Mutating a nanobody against a phage tail tape measure protein chaperone

The target is a phage tail tape measure protein chaperone from Bacillaceae, possibly just one domain of it: MLKIELYNPELDKVETFTEGFVSARALRRVIEFGVKQETEVMNELEQLDELVALVASLFRSEKVNFDTIYDGIASDKIAEVLSGILQDVLGGEAKKKKSQMELAKVTE

The starting binder is a 115-residue nanobody: QVQLVESGGGLVQAGGSLRLSCAASGFLLLGRAMAWYRQAPGKEREWVAAIDGFGIETKYADSVKGRFTISRDNAKNTVYLQMNSLKPEDTAVYYCYVRAGGDYWGQGTQVTVSA

Here is the predicted structure of the unmutated complex.
């Protein structure tokens, strides 16, 4: 189950959105993004924009989109929040394996 | 343009502490594992500590385990190495390293631990 909390400035409250079904297409998109990060140089804005667009595509609600994500998450939290959602698509076992592989790549 | 800049090195007496910083520009560190390495004169560069892309898991060389702590501050796009209980054998140039479409190293910061 995926979950995102977005501040809605019109209502002055935090709204919660969930996705109970994570499709194989969603998993494929997250893997593609991970490969792109390892193999390509992207500037900070390009990385953040792609991360926001990817996460927006994971939720069926029209209230979860590129603009509402950028407007609804604090500037010092957005990259961490969105990356956490991508890790949830991978699941617990895949996340641990990915972490161990990442550490191996930077330690030799 | 990807750039890593280390800071926080200096001269300290044995038993002392230092905190190293590695600030990234030109890309986000979040989601990318990174490591601290060090190189003493006449020796090969060796890894010291590593942290995964989200700060969930860390790994340390045996020689520093229990004394050094790696951490990250995603809002500042910065990774830290807190070095406690320093010993003369910790004297080295310390480098941060990330893999992001290539191998990227900072210029290094000198740490000198006097007896």
């Amino acid at each position: 189950m995926l979950k995102i909390e977005l501040y809605n400035p019109e209502l002055d409250k935090v709204e919660t959105f969930t996705e109970g079904f994570v499709s194989a297409r969603a998993l494929r998109r997250v893997i593609e993004f991970g490969v792109k990060q390892e193999t390509e140089v992207m500037n900070e804005l390009e990385q953040l924009d792609e991360l926001v667009a990817l996460v927006a595509s994971l939720f069926r609600s029209e209230k979860v989109n590129f603009d509402t994500i950028y407007d609804g998450i604090a500037s010092d939290k957005i990259a961490e929040v969105l990356s956490g959602i991508l890790q949830d698509v991978l699941g617990g076992e895949a996340k641990k394996k990915k972490s161990q592989m990442e550490l191996a790549k930077v330690t030799e | 343009q990807v750039q890593l800049v280390e800071s926080g090195g200096g001269l300290v007496q044995a038993g002392g502490s230092l905190r190293l910083s590695c600030a990234a520009s030109g890309f986000l560190l979040l989601g990318r594992a990174m490591a601290w390495y060090r190189q003493a004169p006449g020796k090969e560069r060796e890894w010291v500590a590593a942290i995964d892309g989200f700060g969930i898991e860390t790994k340390y060389a045996d020689s520093v385990k229990g004394r050094f702590t790696i951490s990250r501050d995603n809002a500042k796009n910065t990774v830290y190495l807190q070095m406690n209980s320093l010993k003369p054998e910790d004297t080295a140039v310390y480098y941060c390293y990330v893999r992001a479409g290539g191998d990227y190293w900072g210029q290094g910061t000198q740490v000198t631990v006097s007896a």

Numbering runs sequentially along each chain, without an antibody numbering scheme. The site is largely helical. The binder's CDR1 loop lies against target Gln37, Glu44, Gln47, Ala79 and Ser83, and CDR3 meets the backbone of target Glu38. CDR2 spans the target from Ser83 to Leu103, while framework residues reach target Val106 and Thr107. All structures and changes in binding described here are computed predictions, unconfirmed by measurement.

1. Problem: What happens when binder Ala100, in CDR3, changes to Tyr? Solution: The mutation is predicted to weaken binding. Alanine only grazes target Gln37, Glu38, Glu40 and Val41, and the tyrosine variant cannot be placed reliably. A large ring may not fit beside this stretch. The starting sequence remains the working design.

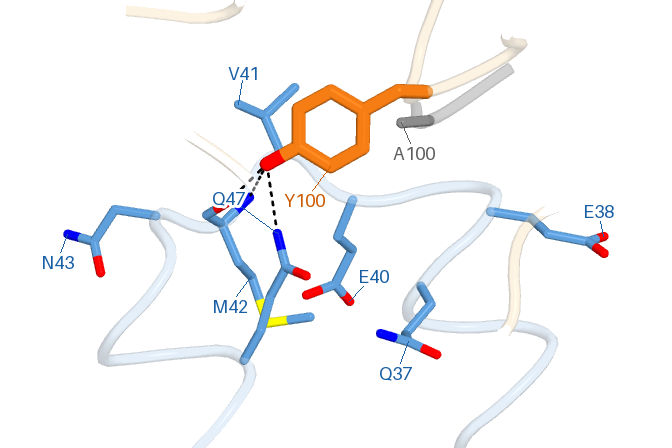
Ala100 to Tyr near target Gln37, Glu38, Glu40 and Val41, with the old side chain gray, the new one orange and target residues blue. Only one of the repeated predictions is pictured each time, with dashes for its possible hydrogen bonds; a bond that most other predictions lack is treated as absent in the text.

2. Problem: How does the binder fare with Leu28 to Thr in CDR1? Solution: It comes out behind in the prediction, and leucine stays. Leu28 rests against target Glu44 and Gln47, and its backbone hydrogen-bonds to Gln47. Threonine leaves the binding arrangement uncertain, perhaps because a shorter, more polar side chain cannot supply the same packing.

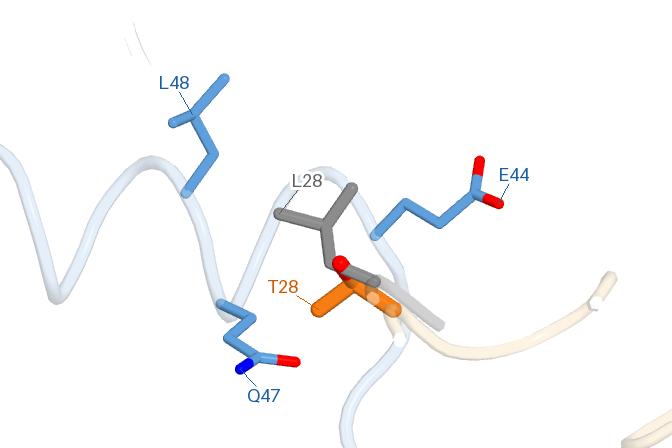
Leu28 to Thr beside target Glu44, Gln47 and Leu48.

3. Problem: What does Phe27 to Thr do at the neighboring binder position? Solution: Predicted binding is improved. Phenylalanine makes only glancing contact with target Met42, Glu44 and Gln47, whereas threonine hydrogen-bonds to the Met42 backbone and to Gln47. A small hydroxyl-bearing residue seems to suit these polar partners better than a ring. Elsewhere, binder Arg99 now lies against target Lys105. Thr27 enters the working design.

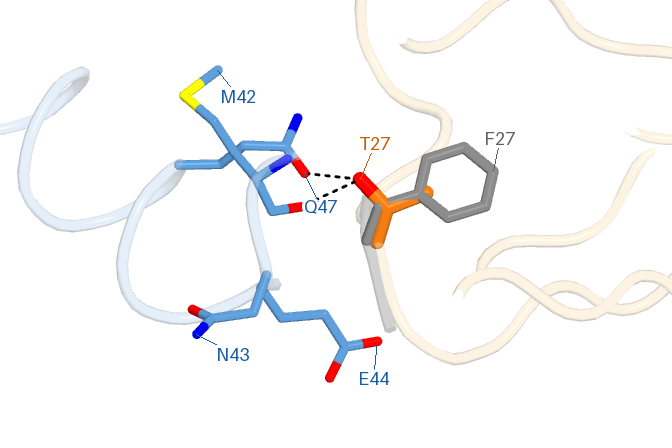
Phe27 to Thr with target Met42, Asn43, Glu44 and Gln47.

4. Problem: What follows from changing binder Leu28 to Gln? Solution: This is predicted to destabilize the complex greatly, so it is dropped. Leucine's packing on target Glu44 and Gln47 gives way to a model with no dependable placement. Glutamine has the reach that threonine lacks, which suggests that nonpolar character matters here as well as length.

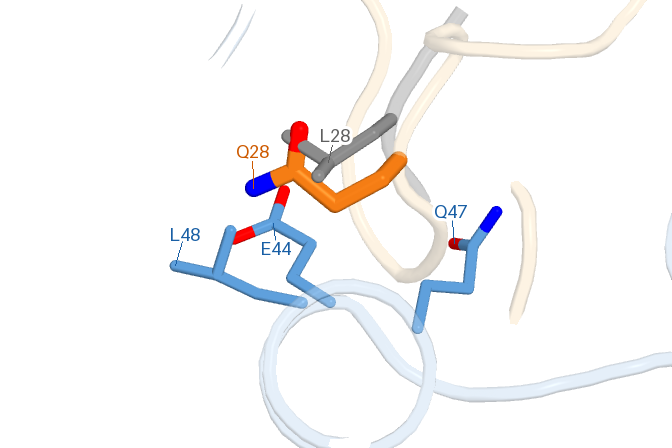
Leu28 to Gln near target Glu44, Gln47 and Leu48.

5. Problem: What is the effect of binder Thr27 to Tyr? Solution: The mutation is expected to hurt, and threonine is kept. Thr27 hydrogen-bonds to target Gln47 and the Met42 backbone, while the tyrosine variant has no clear docking arrangement. Tyrosine also has a hydroxyl, but its ring probably holds that group too far out to serve the same partners.

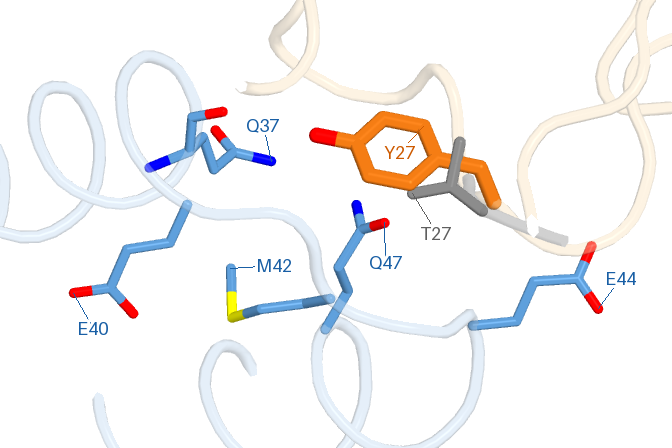
Thr27 to Tyr among target Gln37, Glu40, Met42, Glu44 and Gln47.

6. Problem: How does Ala33 to Leu, in the binder's CDR1, affect the complex? Solution: Predicted binding is reduced. Alanine sits against target Glu102 and Val106, and with leucine the binder's position becomes uncertain. The methyl group may already fill the space beside this helix. The working design keeps Ala33.

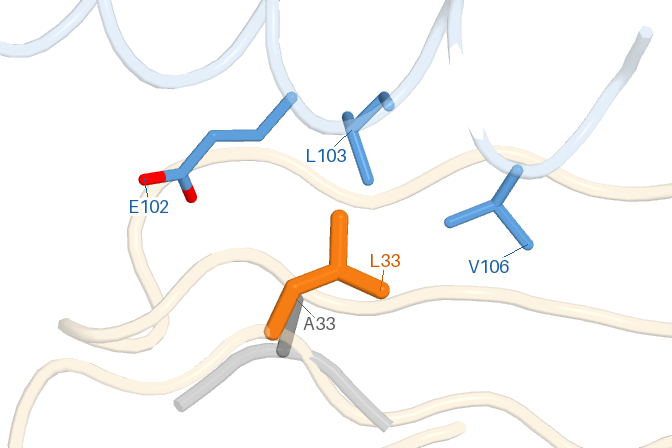
Ala33 to Leu facing target Glu102, Leu103 and Val106.

7. Problem: What comes of binder Gly26 to Pro in CDR1? Solution: The variant falls far behind in the prediction and is set aside. Glycine merely brushes target Met42, Asn43 and Glu44, yet proline yields no trustworthy model of the complex. Such light contacts do not explain the loss. The loop may need a backbone shape that glycine allows and proline forbids.

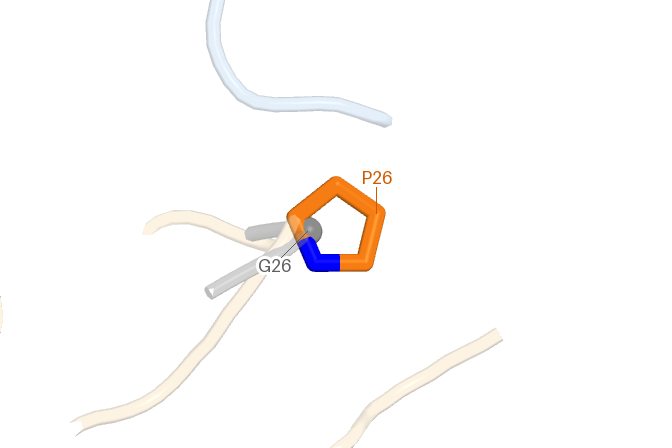
Gly26 to Pro, with no target residue close enough to be drawn.

8. Problem: What happens when the binder takes Gly26 to Leu together with Gly53 to Phe in CDR2? Solution: The pair is predicted to weaken binding, and neither mutation is kept. The binder shifts: Leu26 packs against target Leu48 and Ala79, while Phe53 meets target Ser83 in place of glycine's backbone hydrogen bond to target Glu102. Binder Thr27, Ala33 and Asn74 gain packing on target Glu44, Leu103 and Glu80, respectively. However, Thr27 loses its hydrogen bonds and binder Leu28 leaves Glu44. The new packing apparently fails to repay these losses, though neither mutation can be singled out.

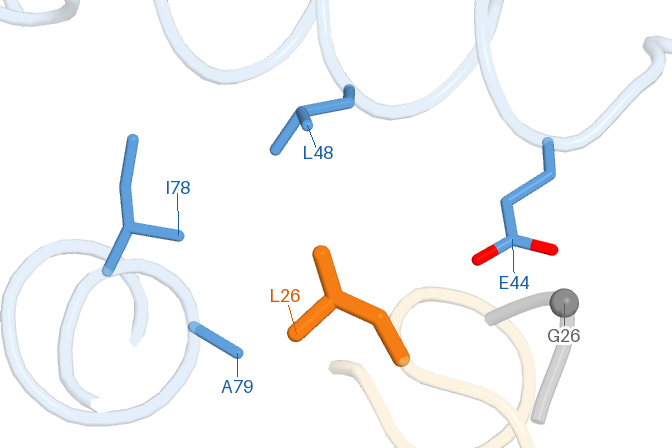
Gly26 to Leu near target Glu44, Leu48, Ile78 and Ala79, with the old binder laid onto the new pose.

9. Problem: How do binder Thr27 to Phe and Gly31 to Pro fare together in CDR1? Solution: They are expected to hurt, and the working design stands. Thr27 hydrogen-bonds to target Met42 and Gln47, and Gly31 skims target Gln37 and Glu102. The double mutant cannot be positioned with confidence. Restoring phenylalanine undoes the favorable mutation of trial 3, so proline's own effect remains unknown.

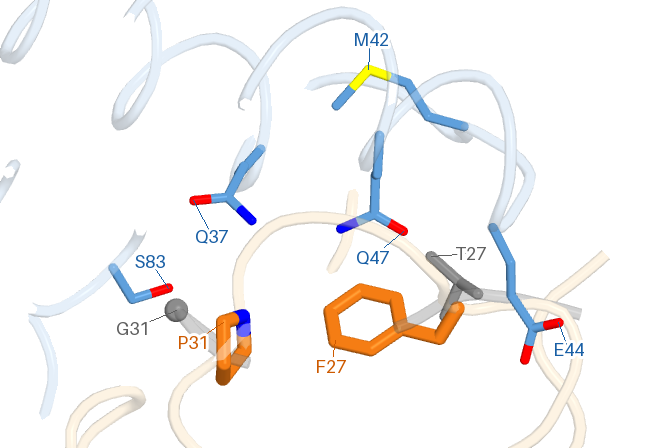
Thr27 to Phe and Gly31 to Pro, laid onto the earlier design's pose, with target Gln37, Met42, Glu44, Gln47 and Ser83.

10. Problem: What results from binder Glu57 to Tyr in CDR2 with Arg99 to Leu in CDR3? Solution: The combination is predicted to strengthen binding greatly. Glu57 packs on target Ser99, and tyrosine extends that contact to target Lys96, plausibly laying its ring along the lysine's carbon chain. Leu99 gives up arginine's contact with target Lys105 and only grazes target Gln37 and Glu38, but removing a positive charge near a lysine may help. Binder Phe54 trades target Ser83 for Leu90 and Lys95, and binder Lys59 reaches target Leu103. The credit cannot be divided, and both mutations join the working design.

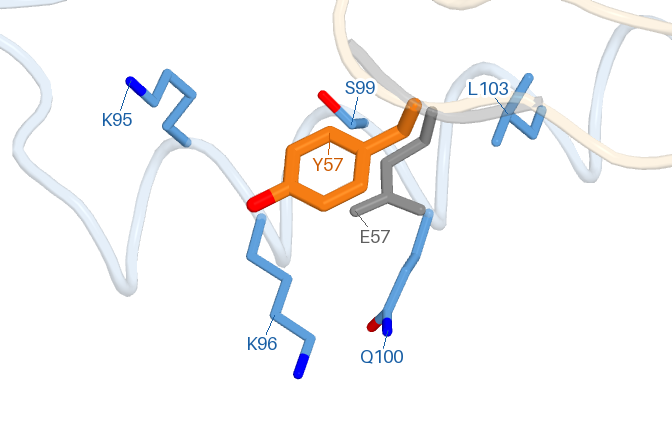
Glu57 to Tyr with target Lys95, Lys96, Ser99, Gln100 and Leu103.

11. Problem: What do binder Leu28 to Arg and Tyr57 to Trp do together? Solution: Predicted binding is sharply reduced, and both are discarded. Leu28 lies against target Glu44, Gln47 and Leu48, and Tyr57 against target Lys96 and Ser99. No reliable arrangement emerges for the variant. Arginine fits the pattern of polar residues faring poorly at position 28, but tryptophan's share cannot be separated.

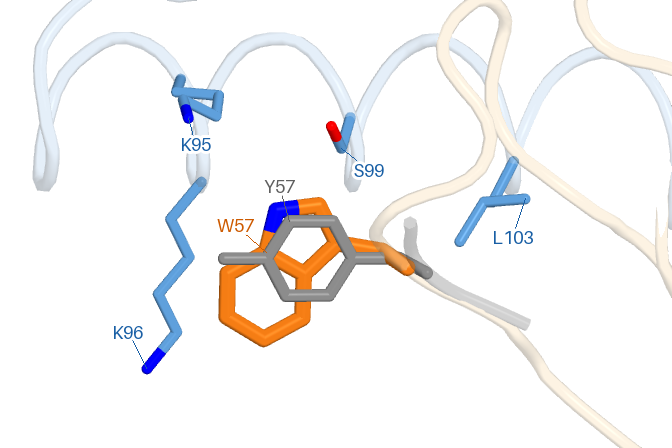
Tyr57 to Trp near target Lys95, Lys96, Ser99 and Leu103.

12. Problem: What happens when binder Gly31 changes to Leu? Solution: This is predicted to stabilize the complex. Glycine hardly reaches target Gln37 and Glu102. Leucine packs against target Phe33, Leu51 and Ser83, and its backbone hydrogen-bonds to Gln37. It appears to fill a largely hydrophobic hollow that glycine leaves empty. Leu31 is carried into the working design.

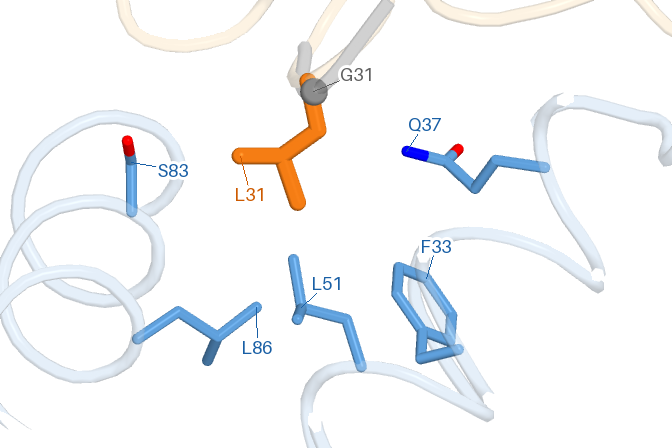
Gly31 to Leu with target Phe33, Gln37, Leu51, Ser83 and Leu86.

13. Problem: How does the binder respond to Asp52 to Met in CDR2 plus Tyr104 to Ile in CDR3? Solution: It comes out far behind in the prediction, so neither is retained. Asp52 hydrogen-bonds to target Ser99 and packs on Ser99 and Leu103, despite sitting near the like-charged target Glu102. Tyr104 just brushes target Val41. The variant's placement is unresolved. Losing aspartate's hydrogen bond may outweigh any relief of repulsion, although the isoleucine could also be responsible.

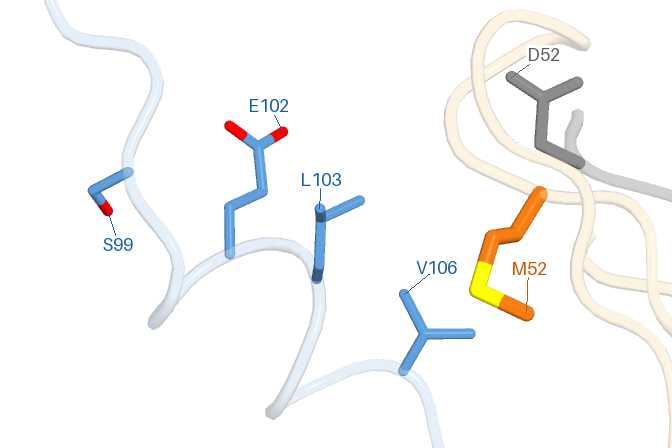
Asp52 to Met beside target Ser99, Glu102, Leu103 and Val106.

14. Problem: What is the effect of Tyr97 to Lys in the binder's CDR3? Solution: Predicted binding is essentially unchanged. Tyrosine packs on target Val106, whereas lysine hydrogen-bonds to that residue's backbone. Binder Leu99 gains contact with Val106, and binder Leu30 loses a backbone hydrogen bond to target Gln47. Gains and losses seem to cancel, and the working design keeps tyrosine.

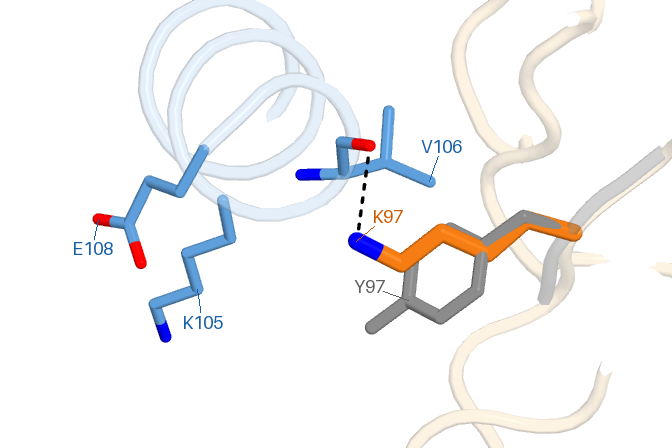
Tyr97 to Lys near target Lys105, Val106 and Glu108.

15. Problem: What follows from binder Gly101 to Gln in CDR3? Solution: The mutation is predicted to weaken binding and is not adopted. Glycine forms a backbone-to-backbone hydrogen bond with target Glu38. Glutamine instead bonds to the backbone of target Glu40 and packs on Glu40 and Val41. Binder Leu28 gains contact with target Leu48, but Thr27 loses its bond to target Met42, and Leu28 and Leu30 lose their backbone bonds to target Gln47. Accommodating a side chain here seems to disturb CDR1.

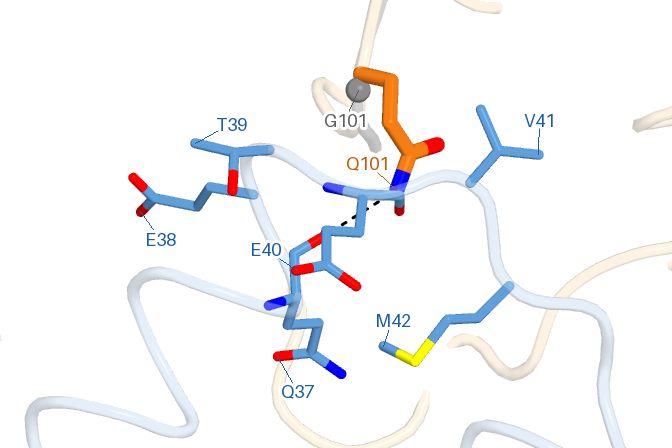
Gly101 to Gln along target residues Gln37 to Met42.

16. Problem: How does Ala50 to Gln, in the binder's CDR2, turn out? Solution: It is expected to hurt badly, and alanine stays. Ala50 lightly touches target Leu103, Val106 and Thr107, and the glutamine variant finds no convincing placement. A longer, polar side chain probably crowds this mostly nonpolar surface, so light contact need not mean spare room.

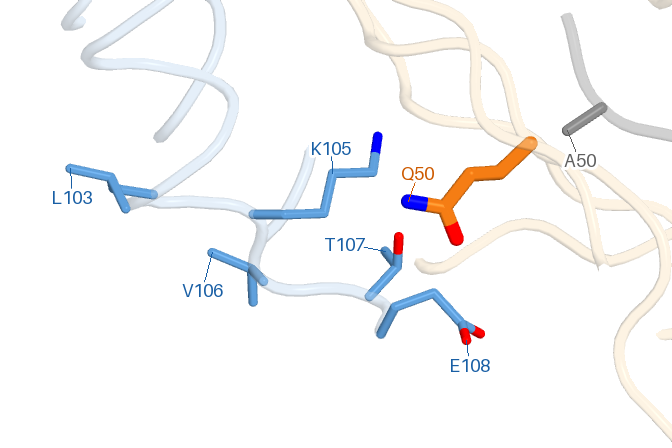
Ala50 to Gln facing target Leu103, Val106 and Thr107.

17. Problem: What happens with binder Gly53 to Met and Phe54 to Tyr together? Solution: They are predicted to destabilize the complex severely, and the working design stands. Gly53 hydrogen-bonds through its backbone to target Glu102, and Phe54 nestles against target Leu86, Gln87, Leu90 and Lys95. The variant's binding geometry is uncertain. Methionine may crowd the helix, or tyrosine's hydroxyl may sit poorly among the leucines; this trial cannot tell which.

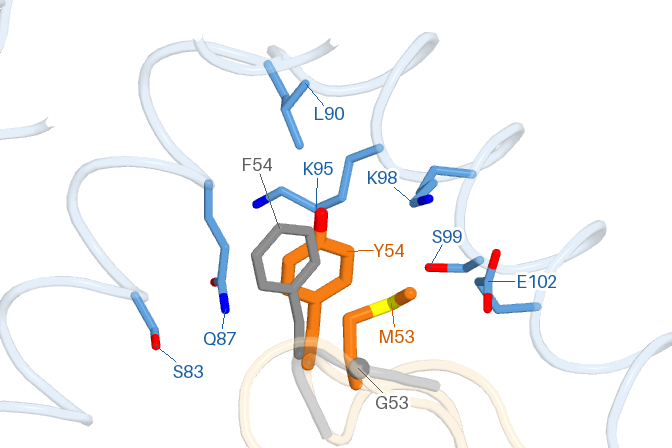
Gly53 to Met and Phe54 to Tyr near target Gln87, Leu90, Lys95 and Glu102.

The best design overall is the working design from trial 12, carrying Phe27 to Thr, Gly31 to Leu, Glu57 to Tyr and Arg99 to Leu. It comes out far ahead of the start in the prediction, with a confidently modelled interface: QVQLVESGGGLVQAGGSLRLSCAASGTLLLLRAMAWYRQAPGKEREWVAAIDGFGIYTKYADSVKGRFTISRDNAKNTVYLQMNSLKPEDTAVYYCYVLAGGDYWGQGTQVTVSA

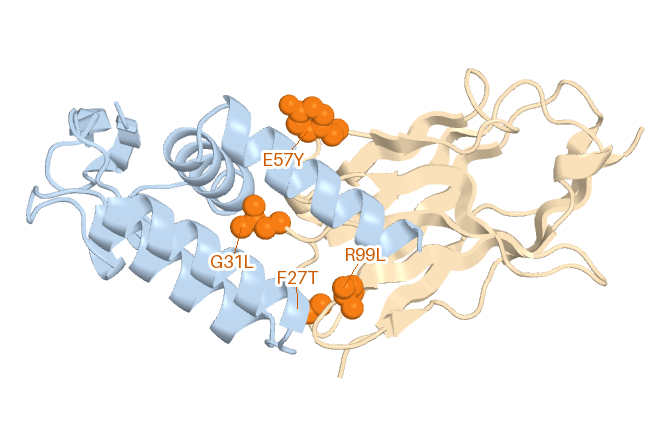
The whole final complex, with the target pale blue, the binder pale orange and side chains that differ from the start as orange spheres.

What does this target want from a binder? In CDR1, the predictions favor a small hydrogen-bonding threonine at 27 for target Met42 and Gln47, leucine at 28 against target Glu44 and Gln47, and leucine at 31 against target Phe33 and Leu51. In CDR2 they favor Tyr57 along target Lys96 and Ser99, tested only together with Leu99 in CDR3. The best model also keeps binder Asp52 bonded to target Ser99 and binder Phe54 against target Leu86 and Leu90, though neither is tested alone. Binder position 97 accepts either tyrosine or lysine beside target Val106.

The predictions argue against aromatic rings at binder position 27, polar replacements at 28, proline at 26, and the larger side chains tried at Ala33, Ala50, Ala100 and Gly101. Both pairs that enlarge binder Gly53 also fall behind. Added contacts look favorable mainly when CDR1 keeps its hydrogen bonds to target Met42 and Gln47.